# Mutating a minibinder against a CENP-V/GFA domain protein

The target, a CENP-V/GFA domain-containing protein from Alphaproteobacteria: MELNGGCLCGRIRFNVTSEPRVHYCHCDMCRRATGSAFAVLAWVPSPDLTWIDATPAYRRSSPIAQRGFCPACGSPLSLAYDVSPGEIALHVGTFDDPARLEPRYNYGSGQRLGWVCCGVDLPHRETEERW

The starting binder, an 84-residue miniprotein: QKYSKEEIKKLGENNDIALEFRNKKGEVFFLFIKMRKRIAKVVSEDGDLLSEAKKKDKEKFNKAVLKQVDLLQKDLGATAVPHQ

In the starting model, the binder's first strand and second helix lay against a largely hydrophobic patch formed by target Pro63, Ile64, Tyr81 and Val83. The end of its first helix and the following loop hydrogen-bonded to target Gly110 and Gln111. Another binder loop met the helix bearing target Asp28, Met29 and Arg32, and the binder's tail reached target Trp43 and Glu87.

All structures and binding outcomes here were computed, and none was measured. Each mutant was built on the running best, initially the starting binder, and compared with it.

## Glu20Met + Lys24Glu + Asp48Asn

Binder Glu20, in the first strand, and loop residues Lys24 and Asp48 had no steady contact with the target. The mutant was predicted to bind about as well as the start and was set aside. Met20 lay against target Arg130 and Trp131, but binder Asn14 lost its hydrogen bond to target Gln111, so gains and losses may have cancelled.

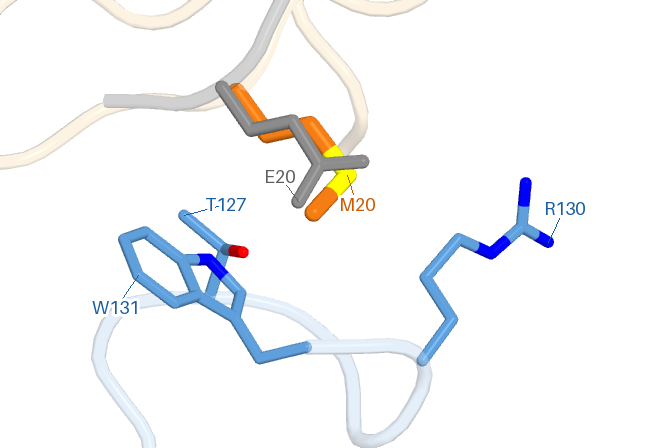
Glu20Met near target Thr127, Arg130 and Trp131, with the old side chain gray, the new one orange and target residues blue. Dashes in these pictures mark polar contacts in a single prediction; some don't hold up in repeat predictions, and the text doesn't count them.

## Asn15Asp + Val65Leu + Ala80Asn

The backbone of loop residue Asn15 hydrogen-bonded to target Gln111. Val65, in the second helix, touched target Pro63, and Ala80, in the tail, touched target Val83. This mutant was predicted to bind far worse, and no reliable arrangement of the complex emerged. Polar asparagine may suit the hydrophobic valine poorly, but any of the mutations could have been responsible.

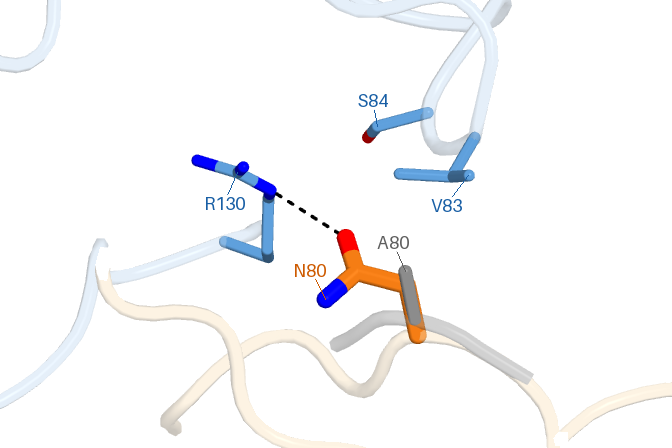
Ala80Asn with target Val83, Ser84 and Arg130.

## Glu13Phe

Binder Glu13, in the first helix, made a backbone-to-backbone hydrogen bond with target Gly110 and rested on target His124. Predicted binding was essentially unchanged, and Glu13 stayed. Phenylalanine kept both interactions and also reached target Glu126. A backbone bond needs no particular side chain, which probably explains the tolerance.

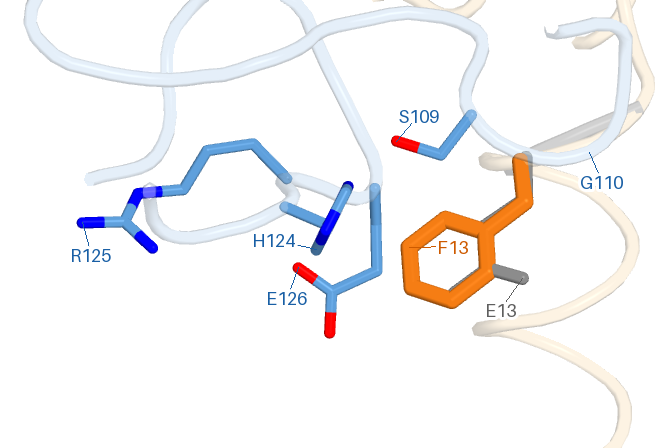
Glu13Phe with target Gly110, His124 and Glu126.

## Asn14Leu + Met35Leu + Ala80Ile

Asn14, ending the first helix, bonded through its backbone to target Gln111. Loop residue Met35 touched target Met29, Ser62 and Pro63, while Ala80 met target Val83. The combination was predicted to bind worse. Leu14 traded its bond for contact with target Gly110, Leu35 lost Pro63, and Ile80 additionally reached target Ser84 and Glu129. Binder His83 lost its contact with target Trp43 and its backbone bond to target Glu87, perhaps because the bulkier residue at 80 shifted the tail.

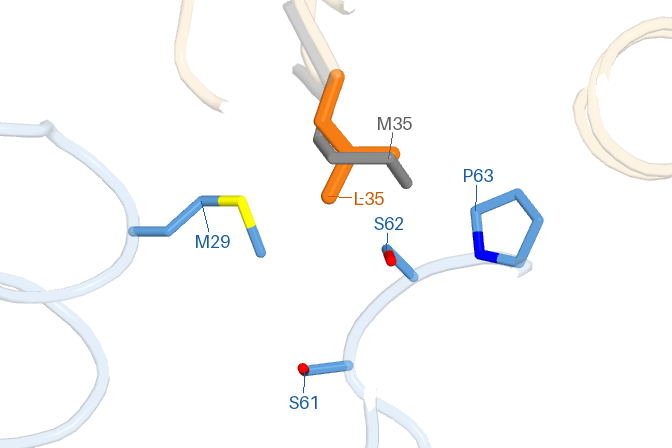
Met35Leu with target Met29, Ser62 and Pro63.

## Arg22Lys + Glu59Lys + Leu71Phe

Neither Arg22, in the first strand, nor Glu59 and Leu71, in the second helix, touched the target consistently. The mutant was predicted to bind much as before and was not kept. The replacements made no lasting contacts either, which fits the neutral result.

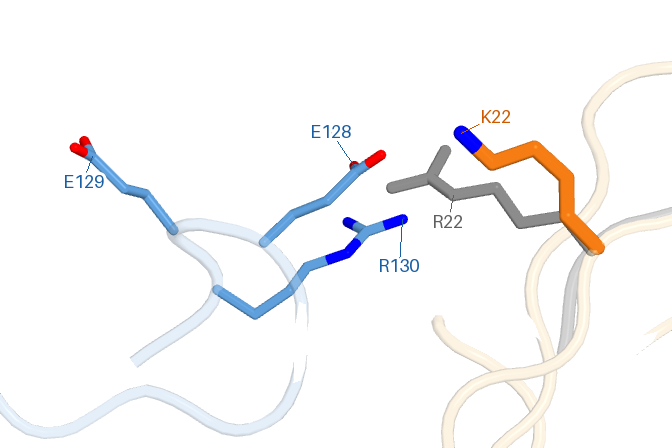
Arg22Lys near target Glu128, Glu129 and Arg130.

## Ile17Leu

Ile17, in the binder's first strand, nestled against target Ile64 and Tyr81. With leucine there, the design was predicted to bind worse. Leu17 touched the same residues, so the contacts alone do not explain the loss. Isoleucine branches closer to the backbone, which favors strands and may have fitted this patch more closely.

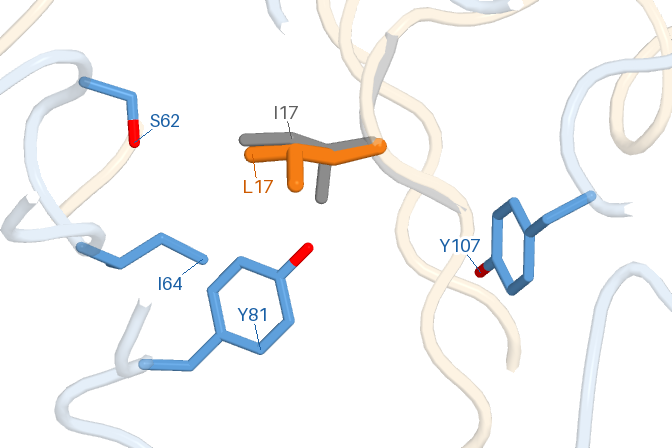
Ile17Leu with target Ile64, Tyr81 and Tyr107.

## Asn15Ser + Glu45Lys

Asn15 made its backbone bond to target Gln111, while Glu45, in another loop, had no steady partner. The pair was predicted to bind better and became the running best. Ser15 kept the bond, binder Asp16 gained one to Gln111, and Lys45 just grazed target Glu129. A positive charge plausibly suited the target's acidic C-terminal stretch, though neither mutation was tested alone.

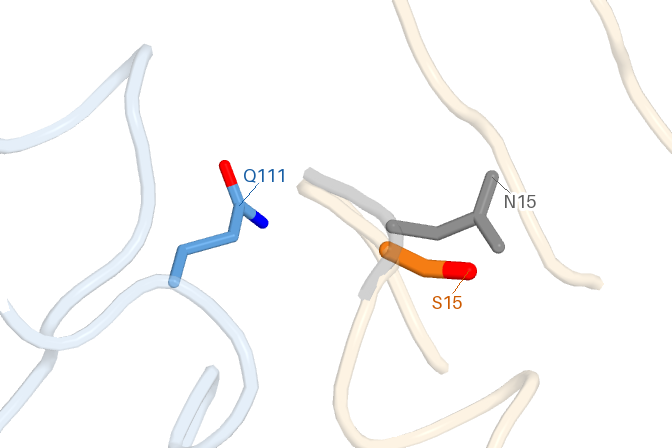
Asn15Ser with target Gln111.

## Phe32Leu + Leu66Ala

Binder Phe32, in the second strand, leaned on target Trp131, and Leu66, in the second helix, on target Pro63. Shrinking both gave a mutant predicted to bind worse. Neither replacement held on to the target, and binder Phe61 coming into contact with Pro63 apparently did not make up for the lost hydrophobic packing.

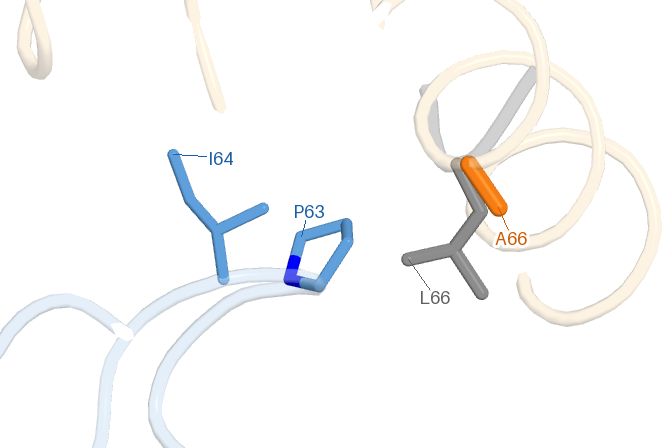
Leu66Ala near target Pro63 and Ile64.

## Phe32Tyr + His83Gln

Phe32 rested on target Trp131. In the tail, His83 lay against target Trp43, Tyr81 and Glu87, hydrogen-bonded to Glu87, and made backbone bonds with target Arg21 and Glu87. The mutant was predicted to bind worse. Tyr32 left the tryptophan and only brushed target Glu126, while Gln83 retained just the backbone bonds. Losing the histidine ring's interactions is a likely cause, but Tyr32 may have contributed.

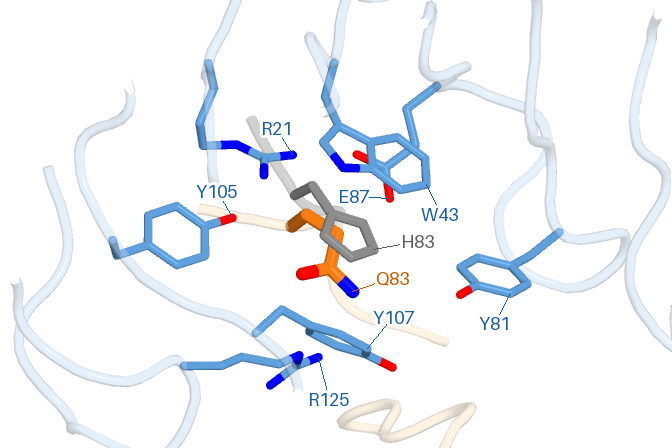
His83Gln with target Arg21, Trp43, Tyr81 and Glu87.

## Met35Glu

Binder Met35 reached from its loop to target Met29, Ser62 and Pro63. This single mutation was predicted to bind better and was carried forward. Glu35 still touched Met29 and Ser62 but no longer Pro63, so the contacts give no clear reason for the gain. Its negative charge might suit the nearby target Arg32, although no salt bridge appeared.

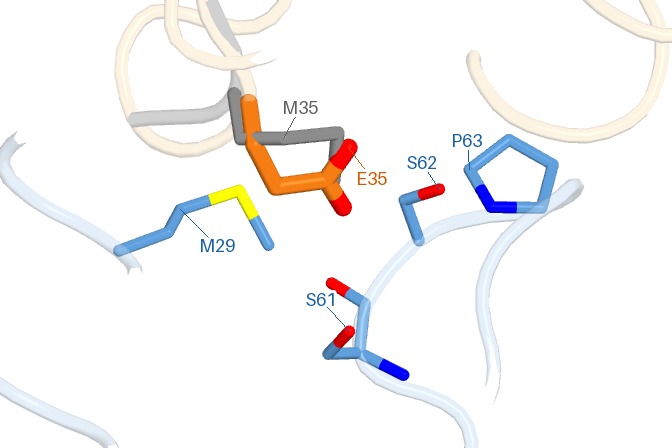
Met35Glu with target Met29, Ser62 and Pro63.

## Glu20Met + Ser51Ala + Gln68His

Glu20 now skimmed target Glu129, Arg130 and Trp131. Ser51, in the fourth strand, and Gln68, in the second helix, had no steady target contact. The mutant was predicted to bind better and took over as the running best. Met20 settled along target Thr127, Glu128 and Glu129, and binder Glu13 gained a hydrogen bond to target His124, while Ala51 and His68 stayed out of the interface. Removing a negative charge beside the target's glutamates may have helped. However, Glu20Met had earlier been part of a neutral mutant, so it cannot take sole credit.

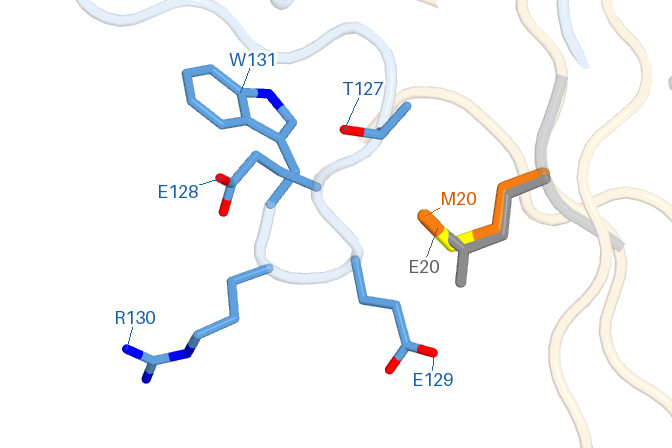
Glu20Met with target Thr127, Glu128 and Glu129.

## Phe30Met + Arg36Leu + His83Thr

Phe30, in the second strand, touched target Thr127. Loop residue Arg36 formed a salt bridge with target Asp28 and lay against target Met29 and Arg32, while His83 engaged target Trp43, Glu87 and Tyr107. The mutant was predicted to bind far worse, and the model could not place it with confidence. Removing the salt bridge and the histidine ring together may have weakened separate anchors at once.

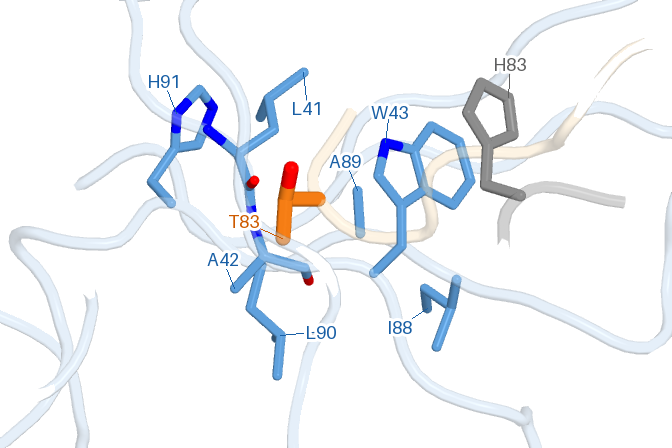
His83Thr near target Trp43, Ile88 and Ala89, with the mutant laid onto the earlier design's pose.

## Met20Trp + Asn62Ser

Met20 ran along target Thr127, Glu128 and Glu129, and Asn62, in the second helix, touched target Pro63. Predicted binding hardly moved, and the running best stood. Both replacements kept the same partners, suggesting that position 20 had room for a large ring but little use for it.

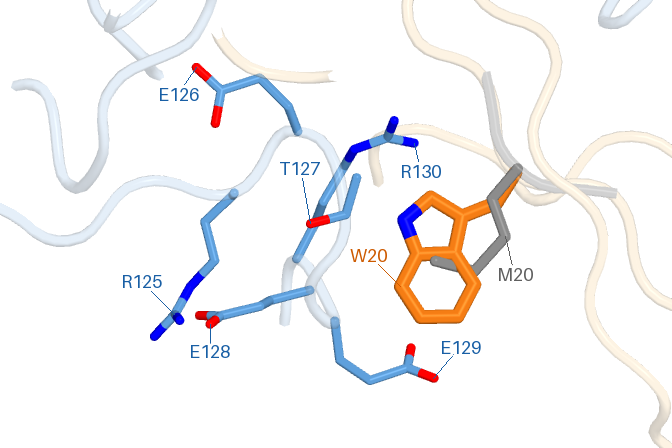
Met20Trp with target Thr127, Glu128 and Glu129.

## Glu13Arg + Ser15Asp + Asp16Glu

Glu13 hydrogen-bonded to target Ser109, Gly110 and His124 and sat near target Glu126. Ser15 bonded to target Gln111. Asp16, opening the first strand, touched target Cys27 and Met29 and bonded to Gln111 and the backbone of target Asp28. This trio was predicted to bind worse. The backbone bonds at 13 and 15 survived, but Arg13 lost the bond to His124, and Glu16 lost its hydrogen bonds while staying near the like charge of Asp28. The longer acid may have overshot the partners that aspartate reached.

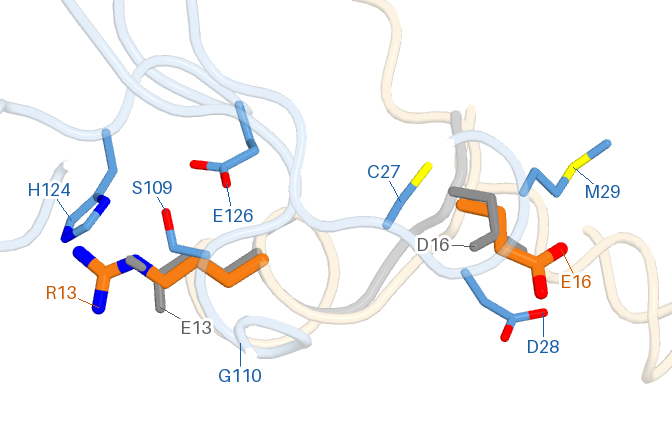
Glu13Arg and Asp16Glu with target Asp28, Met29, Gly110, His124 and Glu126.

## Phe29Tyr

Binder Phe29, in the second strand, made no steady target contact. The mutant was predicted to bind about equally well and was not adopted. Tyr29 also stayed clear of the target, so its hydroxyl presumably had little to offer.

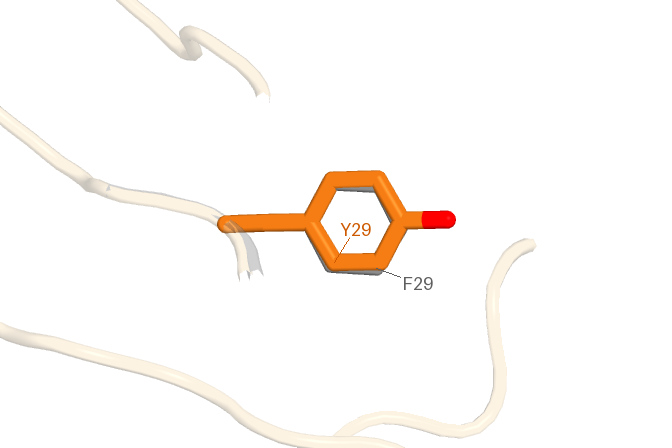
Phe29Tyr, with no target residue close enough to be drawn.

## Glu35Gln + Pro82Ala

Glu35 touched target Met29 and Ser62, and Pro82, in the tail, rested on target Glu87. Together the mutations were predicted to bind far worse. Gln35 lost its contacts, Ala82 met target Trp131 instead, and binder Glu13 let go of target Ser109 and Glu126. The missing charge, a tail loosened without its proline, or both could have been the cause.

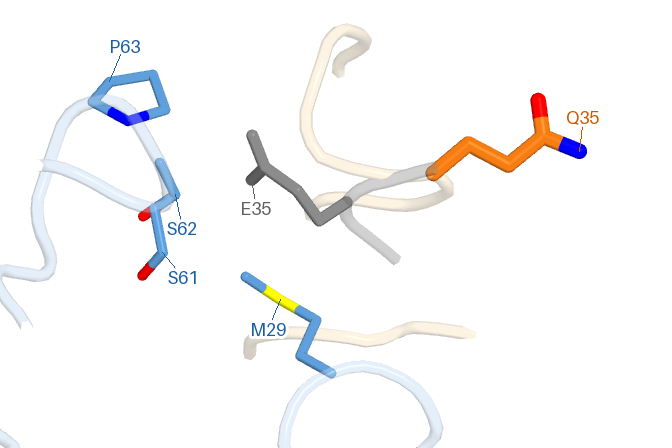
Glu35Gln near target Met29, Ser62 and Pro63.

## Asn14Tyr + Phe30Tyr

Asn14 made its backbone bond to target Gln111, and Phe30 touched target Thr127. The mutant was predicted to bind no better or worse and was left behind. Tyr14 kept the bond and added contact with target Gly110. Tyr30 bonded to the backbone of target Glu129 and met target Trp131. Binder Glu13 lost packing against target Ser109 and Glu126, possibly offsetting those gains.

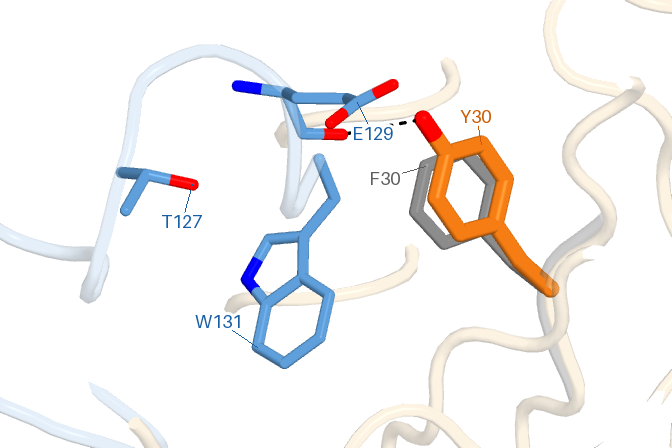
Phe30Tyr with target Thr127, Glu129 and Trp131.

## The final design and what the target favors

The best design carried Asn15Ser + Glu20Met + Met35Glu + Glu45Lys + Ser51Ala + Gln68His. It was predicted to bind far better than the start, with a confidently modelled interface.

Its sequence: QKYSKEEIKKLGENSDIALMFRNKKGEVFFLFIKERKRIAKVVSKDGDLLAEAKKKDKEKFNKAVLKHVDLLQKDLGATAVPHQ

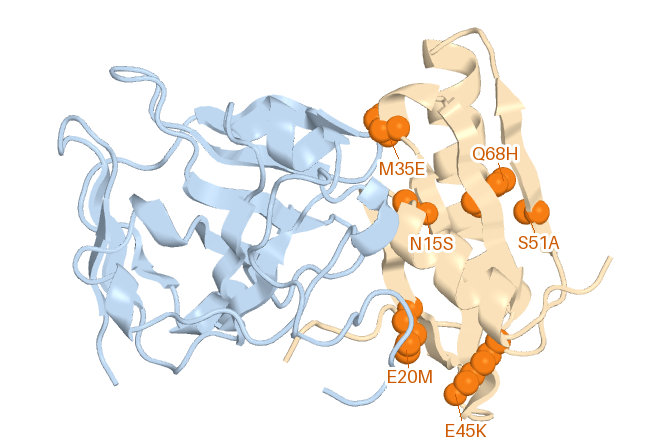
The final complex, with the target pale blue, the binder pale orange and side chains that differ from the start as orange spheres.

The predictions favor hydrophobic cover for target Pro63, Ile64, Tyr81 and Val83, supplied by binder Ile17, Leu19, Phe21, Val65, Leu66 and Val69. Shape appears to matter, since even Ile17Leu was unfavorable. Binder positions 13 to 15 supply backbone bonds to target Ser109, Gly110 and Gln111, with aromatic side chains tolerated at 13 and 14 and a short aspartate apparently suiting 16.

Around target Asp28 and Met29, the predictions favor binder Glu35 and Arg36. Along the target's acidic C-terminal stretch, they lean toward an uncharged residue at 20 and positive ones at 22 and 45, both of which formed salt bridges with target Glu129 in the final model. In the tail, they favor keeping Ala80, Pro82 and His83, whose ring meets target Trp43, Glu87 and Tyr107.

They argue against aspartate at binder position 15, shrinking Leu66, and replacing Phe32, Arg36 or the tail residues just named. Each of those warnings rests on mutants with several mutations, so it is less certain than the single-mutation results at 17 and 35.